# Designing a nanobody against a Bacteroidota polyketide cyclase/dehydrase

The target is a Bacteroidota protein annotated as "polyketide cyclase / dehydrase and lipid transport".

Target sequence: MIQYSVNIEVPLAMVWSHFHAKIEHPENFVPGVSDVQIKEKTDDHVIRSMHISMPDGTGATVVEQITHTPYKVRYLVIDHPVYSGYVDNIAEPVSEQVTNITYVMHWVNKQSGEPFTNEEIAKNAVLKTIAHILASVSGM

Starting nanobody, numbered sequentially rather than by an antibody scheme: EVQLVESGGGLVQAGGSLRLFCAASGFTISNRIIAWLRQAPGKRREWVALIDNEDDTLYADSVKDRFTISRDNAKNTVSLQMNSLKPEDTAIYFCARFRRNGGVLWGQGTQVTVSS

Predicted complex (target, then binder):
């Protein structure tokens, strides 16, 4: 299990709206993502497929069942040739103007049982979310 | 009064280098999330580089391996070293931080022009 957390001076609602944008447009947030398709969308969940290119030169299609509660989005792997597990994006209010962002990834190789250990992915996911929030906020 | 002031911009030929500075006044820049953004004529403002409160860094794909963000707590500045500059790097460059009330603080910007 890998995770990365940062406090940012942004209200909870702003963070939450960007978490929702990532569901339908993960290519703006996650490196190597292409061919994003929303297979099913109900009031309870989203089924999404996408192609991910890995740093080792391999690529795979992943299908995820995406659910959320205030204020967590869970991306559960339901089809991947190598991995099983989940990713969580968690927003927690620290104060009215400060939100904690936590990214949790718990993927395991289905054959070896070894966990996915590239911690750079969690850091980049959080920092990219922060960068997108900063770019989207207008101020003078 | 809390301010960020950008400097170091100018005209440079393609392949050249520039170093931008972001000076903070009215607050300490240590442990702050600071980003560089840029806006080319007729384009949306885009983020370029970010340094977080623990000095972890992130770069946009278009500038990765050419730009380096760093913090100097003694001078209360963040800088952006820009190498191997291309004409598409031409823009006004801003440094920015989050405000406590949910907005963004940035300065006037500094113009970078890369000629072919």
């Amino acid at each position: 299990m890998i995770q990365y957390s940062v406090n940012i001076e942004v209200p909870l609602a702003m963070v939450w709206s960007h978490f929702h944008a990532k569901i339908e447009h993960p290519e703006n947030f996650v490196p190597g993502v292409s061919d994003v398709q929303i297979k099913e969308k109900t009031d309870d969940h989203v089924i999404r497929s996408m192609h991910i290119s890995m740093p080792d030169g391999t690529g795979a299609t992943v299908v995820e069942q995406i659910t959320h509660t205030p204020y967590k989005v869970r991306y559960l792997v339901i089809d991947h040739p190598v991995y099983s597990g989940y990713v969580d994006n968690i927003a927690e209010p620290v104060s009215e103007q400060v939100t904690n962002i936590t990214y949790v990834m718990h993927w395991v190789n289905k054959q070896s049982g070894e966990p996915f250990t590239n911690e750079e992915i969690a850091k980049n996911a959080v920092l990219k979310t922060i960068a997108h929030i900063l770019a989207s906020v207008s101020g003078m | 009064e809390v301010q960020l002031v950008e400097s170091g911009g100018g005209l440079v030929q393609a392949g050249g280098s520039l170093r931008l500075f972001c000076a903070a006044s009215g607050f300490t820049i240590s442990n702050r999330i600071i980003a560089w953004l840029r806006q080319a004529p007729g384009k949306r403002r885009e983020w370029v580089a970010l340094i977080d409160n623990e000095d972890d860094t992130l770069y946009a794909d278009s500038v990765k391996d050419r730009f380096t963000i760093s913090r100097d707590n003694a001078k209360n500045t963040v800088s952006l070293q820009m190498n191997s500059l291309k004409p598409e790097d031409t823009a006004i460059y801003f440094c920015a931080r989050f405000r406590r009330n949910g907005g963004v603080l940035w300065g006037q910007g500094t113009q970078v022009t890369v000629s072919s």

Every structure and binding effect described here is a computed prediction, and none comes from an experiment.

## 1. R97K + F98W

Both mutations fall in the nanobody's CDR3. R97 forms a salt bridge with target E9, while F98 rests against target E9, V10, I130, I133 and L134, where a loop meets a helix.

The pair is predicted to be severely damaging, and the starting design remains the baseline. No reliable bound structure emerges. Tryptophan may be too bulky, or lysine may reach E9 less well than arginine, but the effects cannot be separated.

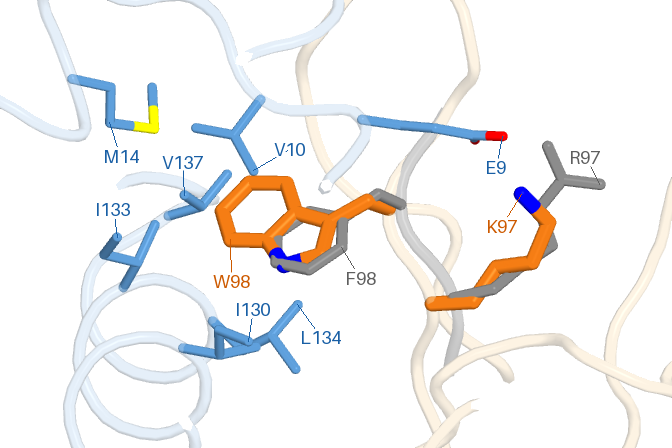
R97K + F98W near target E9, V10, I130, I133 and L134, with old side chains in gray, new ones in orange and target residues in blue. Each close-up shows one of several predicted models, with close polar atoms joined by dashes; the text counts only contacts that most of the models share.

## 2. F98L + G102Y

Here leucine replaces the F98 ring in its largely hydrophobic site. G102, also in CDR3, only grazes target E9, P11, Q97 and V137 before becoming tyrosine.

Again the predicted effect is very damaging, with no trustworthy binding geometry. Leucine might underfill the site, and tyrosine might crowd the loop or restrict a backbone that needs glycine's flexibility.

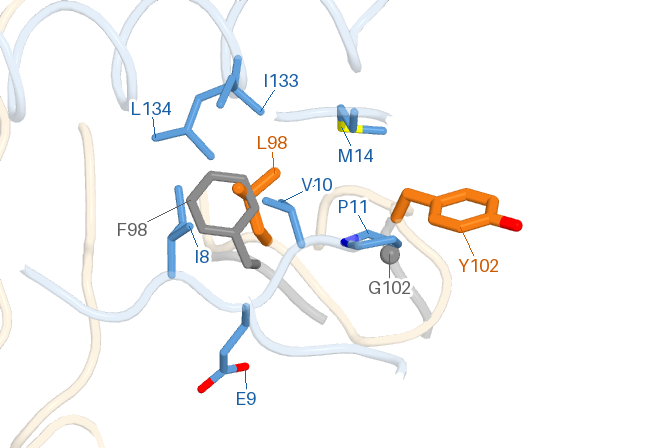
F98L + G102Y beside target E9, V10, P11, I133 and L134.

## 3. L58Q

In CDR2, L58 lies against N124, L127 and K128 on the target helix.

Glutamine is predicted to be damaging here. It hydrogen-bonds to N124 and still touches L127, but no longer packs against K128. Nearby, binder D56 trades its hydrogen bond to target Y4 for a salt bridge with target K123. The new polar contacts apparently fail to repay what is lost.

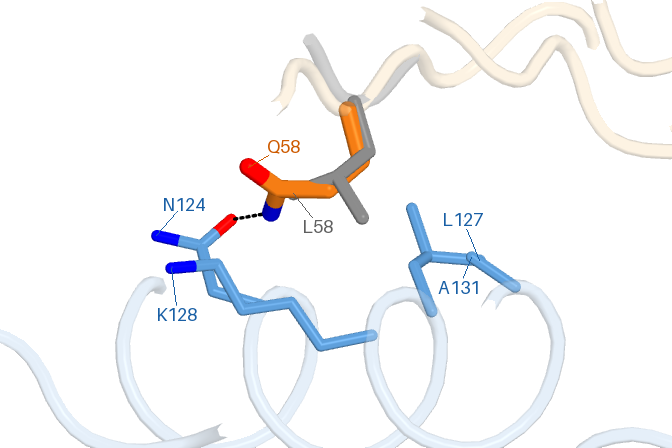
L58Q with target N124, L127, K128 and A131.

## 4. I33V

CDR1 residue I33 touches target I8 and I130, linking a strand to the helix. Valine is one methyl group shorter.

The trim is predicted to be tolerated, with no clear gain, so the baseline keeps isoleucine. V33 only brushes those residues. Binder F98 picks up target V137 while binder L37 loses target A135, suggesting that the packing can adjust around a small gap.

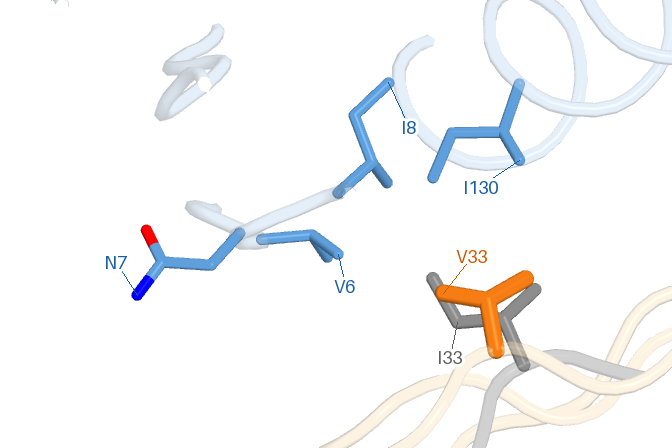
I33V near target V6, N7, I8 and I130.

## 5. L58Y

This variant puts a large aromatic ring where binder L58 meets target N124, L127 and K128.

The mutation is predicted to be highly damaging. Without a dependable model of the complex, the cause is uncertain, but a rigid ring may not fit so close to the helix.

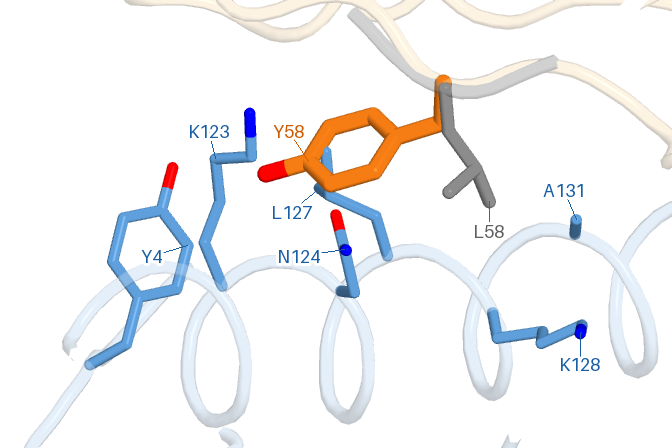
L58Y laid onto the baseline's pose, with target N124, L127, K128 and A131.

## 6. R32K

R32, in CDR1, shares the acidic target residue E9 with binder R97. Lysine keeps the positive charge on a shorter side chain.

Predicted binding is essentially unchanged, and the tolerated swap is not adopted. K32 no longer forms the salt bridge, which may be dispensable while R97 still pairs with E9.

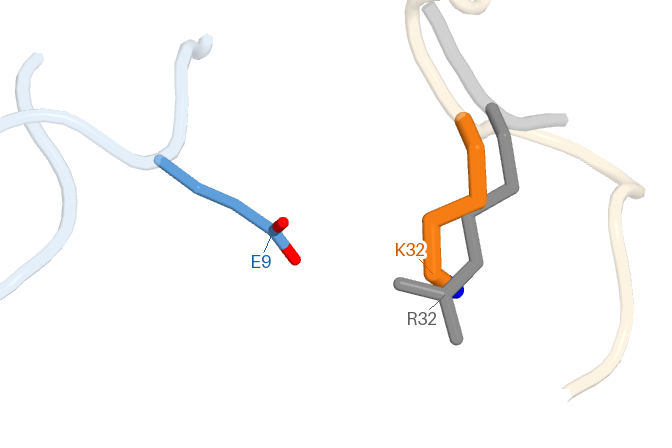
R32K next to target E9.

## 7. N53Q

N53, in CDR2, makes only glancing contact with V6 on a target strand. Glutamine carries the same amide one carbon farther out.

This is predicted to be advantageous, and the variant becomes the baseline. Q53 hydrogen-bonds to the backbone of target N7, so the extra reach is the likely benefit. Elsewhere, binder D56 packs against target Y4 and binder R100 forms a salt bridge with E9, although binder L37 loses target A135.

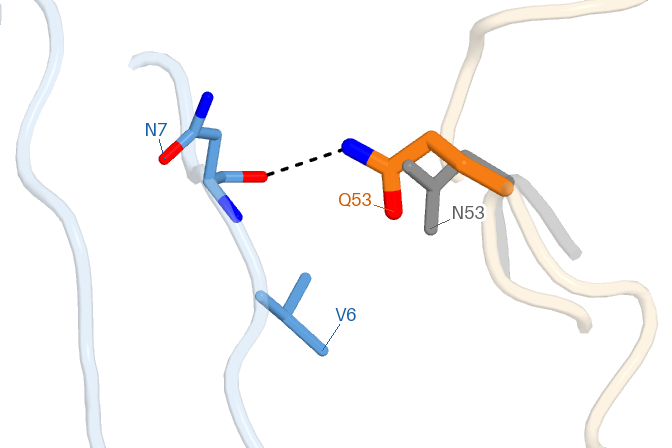
N53Q alongside target V6 and N7.

## 8. L58V

In the new baseline, binder L58 contacts target L127 and K128. Valine is smaller and still nonpolar.

The prediction is advantageous, so V58 joins Q53 in the baseline. Valine keeps both contacts, and the framework engages more of the target helix: binder L37 regains A135, W47 packs against K128, and D61 forms a salt bridge with K128. The bridge from binder R100 to E9 disappears.

A compact hydrophobic residue plausibly lets the framework settle against the helix. That reading also fits the poorer results with polar glutamine and bulky tyrosine.

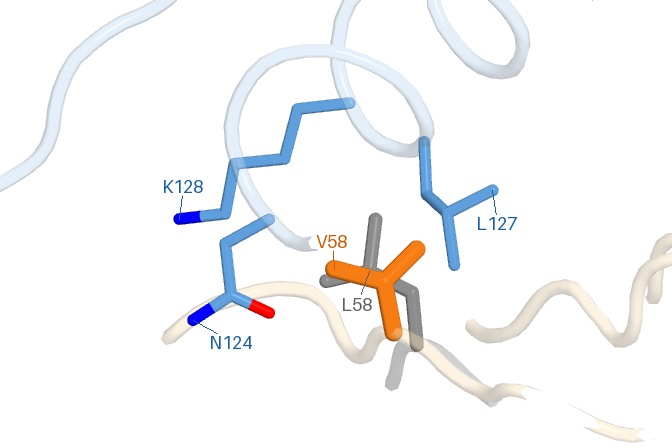
L58V facing target N124, L127 and K128.

## 9. L50I + Q53N

CDR2 residue L50 covers target L127, I130 and A131, and isoleucine moves its branch point toward the backbone. Q53N shortens the side chain that bonds to target N7.

Together they are predicted to be strongly damaging. I50 loses L127, and N53 returns to skimming target V6 without the hydrogen bond. Undoing the earlier gain probably accounts for some of the drop, but the share due to L50I is unknown.

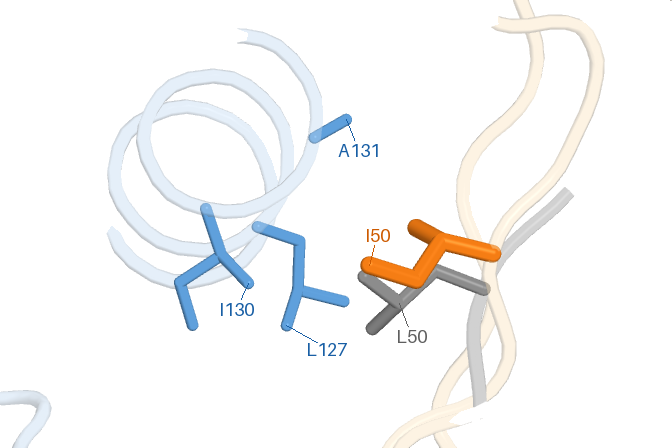
The L50I mutation with target L127, I130 and A131.

## 10. N101Y

N101, in CDR3, has only marginal contact with Q97 on a target loop.

Tyrosine is predicted to be tolerated without improving on the baseline. Its ring hardly engages Q97 either, so the added bulk seems to find little surface to cover.

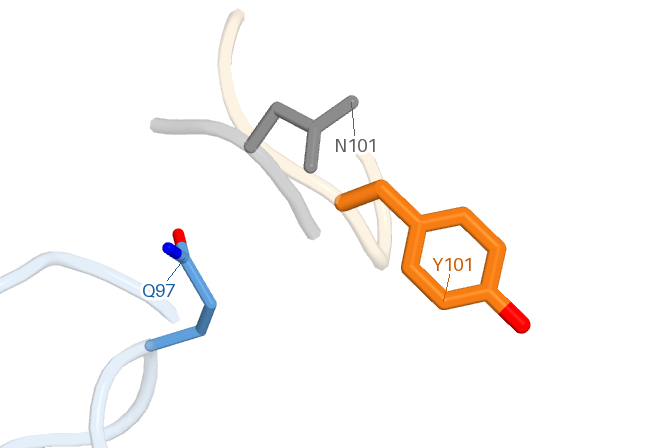
N101Y near target Q97.

## 11. V104L

CDR3 residue V104 sits against L134, V137 and S138, toward the end of the target helix.

The larger leucine is predicted to be tolerated but no better, and valine stays. L104 touches the same residues, while binder R45 gains a hydrogen bond to the S138 backbone. Either aliphatic side chain appears to cover this patch adequately.

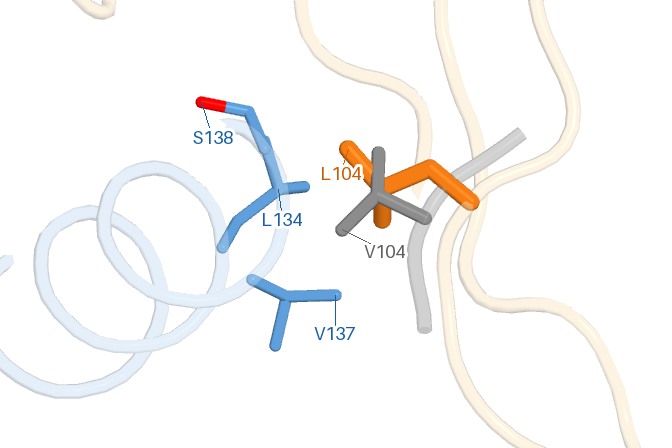
V104L against target L134, V137 and S138.

## 12. Y59N + F98Y

Y59, in CDR2, is at the fringe of target K128. Binder F98 nestles among target V10, I130, I133 and L134, and tyrosine adds a hydroxyl to its ring.

This combination is predicted to be damaging. N59 stays peripheral, while Y98 keeps the packing and adds hydrogen bonds to the backbone of I130 and L134. The contacts do not explain the loss. Burying a hydroxyl against an already hydrogen-bonded helix may cost more than it returns, or losing Y59 may affect the nanobody itself.

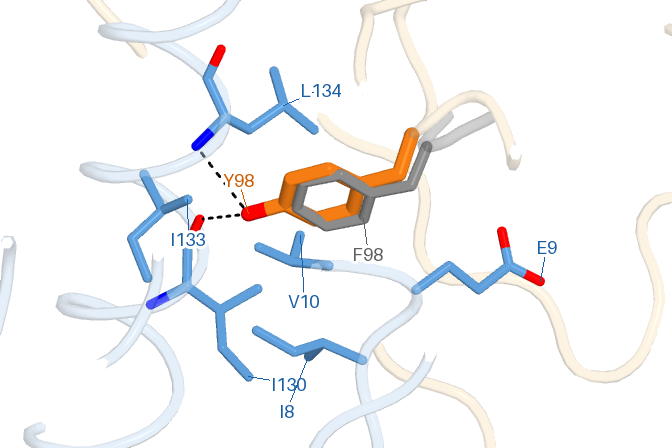
The F98Y mutation among target V10, I130, I133 and L134.

## 13. D52N + R99V

D52, in CDR2, hydrogen-bonds to target Y4 and lies against target L127. R99, in CDR3, scarcely reaches target E9. Each mutation removes a charge.

The pair is predicted to be advantageous, and both enter the baseline. N52 preserves the aspartate's contacts and V99 remains at the margin, so the contacts offer no explanation. A neutral amide may be easier to bury beside L127, or valine may favor a useful CDR3 shape. Neither mutation is tested alone.

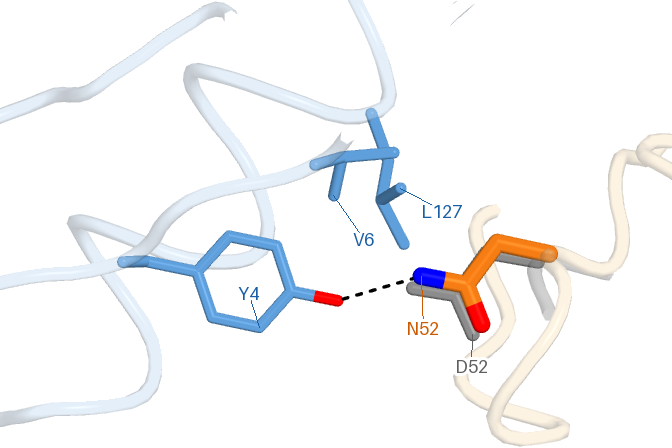
The D52N mutation near target Y4, V6 and L127.

## 14. A35W + V58E

A35, in CDR1, touches target L134, while binder V58 contacts target L127 and K128. The mutations add bulk at the first site and negative charge at the second.

The predicted outcome is damaging, despite attractive new contacts. W35 hydrogen-bonds to target S138 and E58 forms a salt bridge with K128. Binder L50, D56 and F98 also gain contacts. However, binder L37 loses target L134 and A135, and binder W47 loses K128.

Tryptophan may wedge the framework away from the helix, or glutamate may suit position 58 as poorly as glutamine does. Either would undermine the close nonpolar fit.

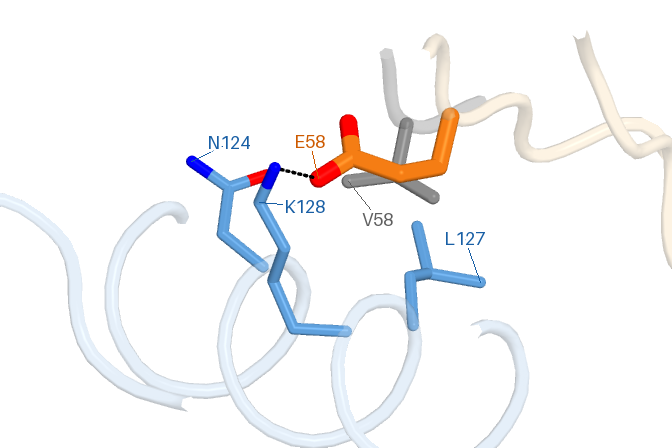
The V58E mutation beside target N124, L127 and K128.

## 15. R100E

In the current baseline, CDR3 residue R100 only skirts target Q97. Glutamate reverses its charge.

Even this reversal is predicted to be tolerated, with no benefit that would displace arginine. E100 is just as loosely engaged, suggesting that charge matters little at this position.

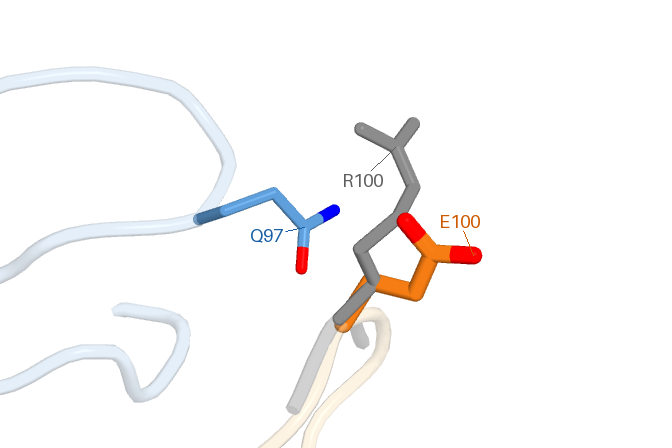
R100E near target Q97.

## 16. Y59K

Binder Y59, on the outskirts of target K128, now changes on its own.

Lysine is predicted to leave binding about the same, and the baseline stands. K59 has little contact with K128, probably too little for repulsion to matter. Tolerance here casts some suspicion on F98Y in variant 12, although asparagine could behave differently from lysine.

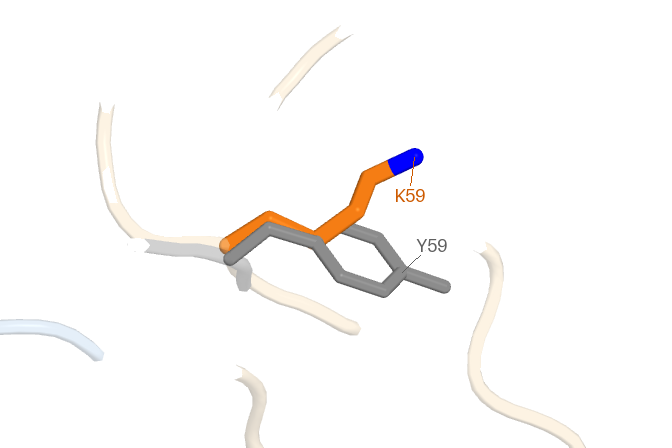
Y59K, with no target residue close enough to be drawn.

## 17. A35G

Glycine removes the methyl group that binder A35 places against target L134.

The removal is predicted to be tolerated, without an advantage, so alanine stays. G35 largely loses the contact, but binder A96 now packs against L134 and may compensate.

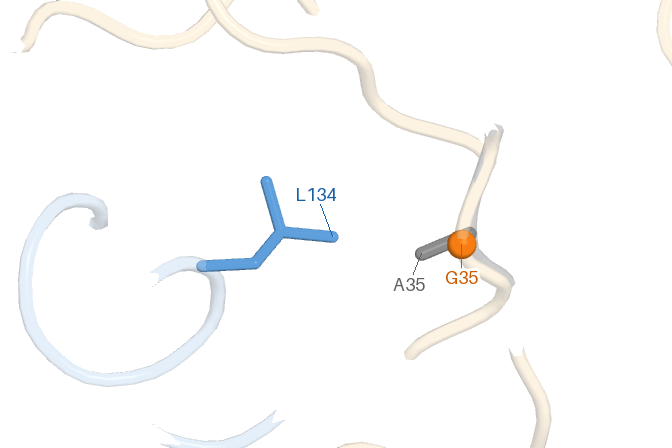
A35G next to target L134.

## What this target wants from a binder

The best design is variant 13, carrying D52N + N53Q + L58V + R99V. It is predicted to bind far better than the starting nanobody, with a confidently modelled interface.

Final sequence: EVQLVESGGGLVQAGGSLRLFCAASGFTISNRIIAWLRQAPGKRREWVALINQEDDTVYADSVKDRFTISRDNAKNTVSLQMNSLKPEDTAIYFCARFVRNGGVLWGQGTQVTVSS

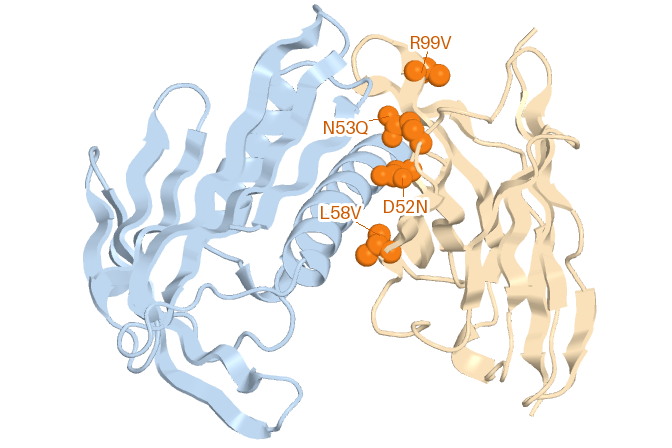
The final complex, with the target in pale blue, the binder in pale orange and side chains that differ from the start as orange spheres.

The predictions favor close, mostly hydrophobic coverage of the target helix from L127 to S138. Binder L50 and F98 lie at the heart of it, supported by I33, A35, V104 and framework residues L37, W47 and W106. Phenylalanine is the safest choice at binder position 98 and leucine at 50, since every variant replacing either scores worse, though always alongside another mutation. Position 58 prefers a compact nonpolar side chain, with valine the best tried. Alanine or glycine suits 35, and modest aliphatic changes are tolerated at 33 and 104.

Around that core, the predictions favor polar groups that reach their partners without disturbing the packing. Binder Q53 bonds to the target N7 backbone, while N52 and D56 bond to target Y4. Binder D61 pairs with target K128, and R32 and R97 with target E9, although the R32 bridge appears expendable. The single mutations tried at binder positions 59, 100 and 101 make little difference, even though N101 hydrogen-bonds to target Q97 in the final model.

The predictions argue against polar or bulky residues at binder position 58 and against shortening Q53, and they suggest caution with large rings at 35 and 102. An extra hydrogen bond or salt bridge is no guarantee of better predicted binding, especially when packing against the helix is lost along the way.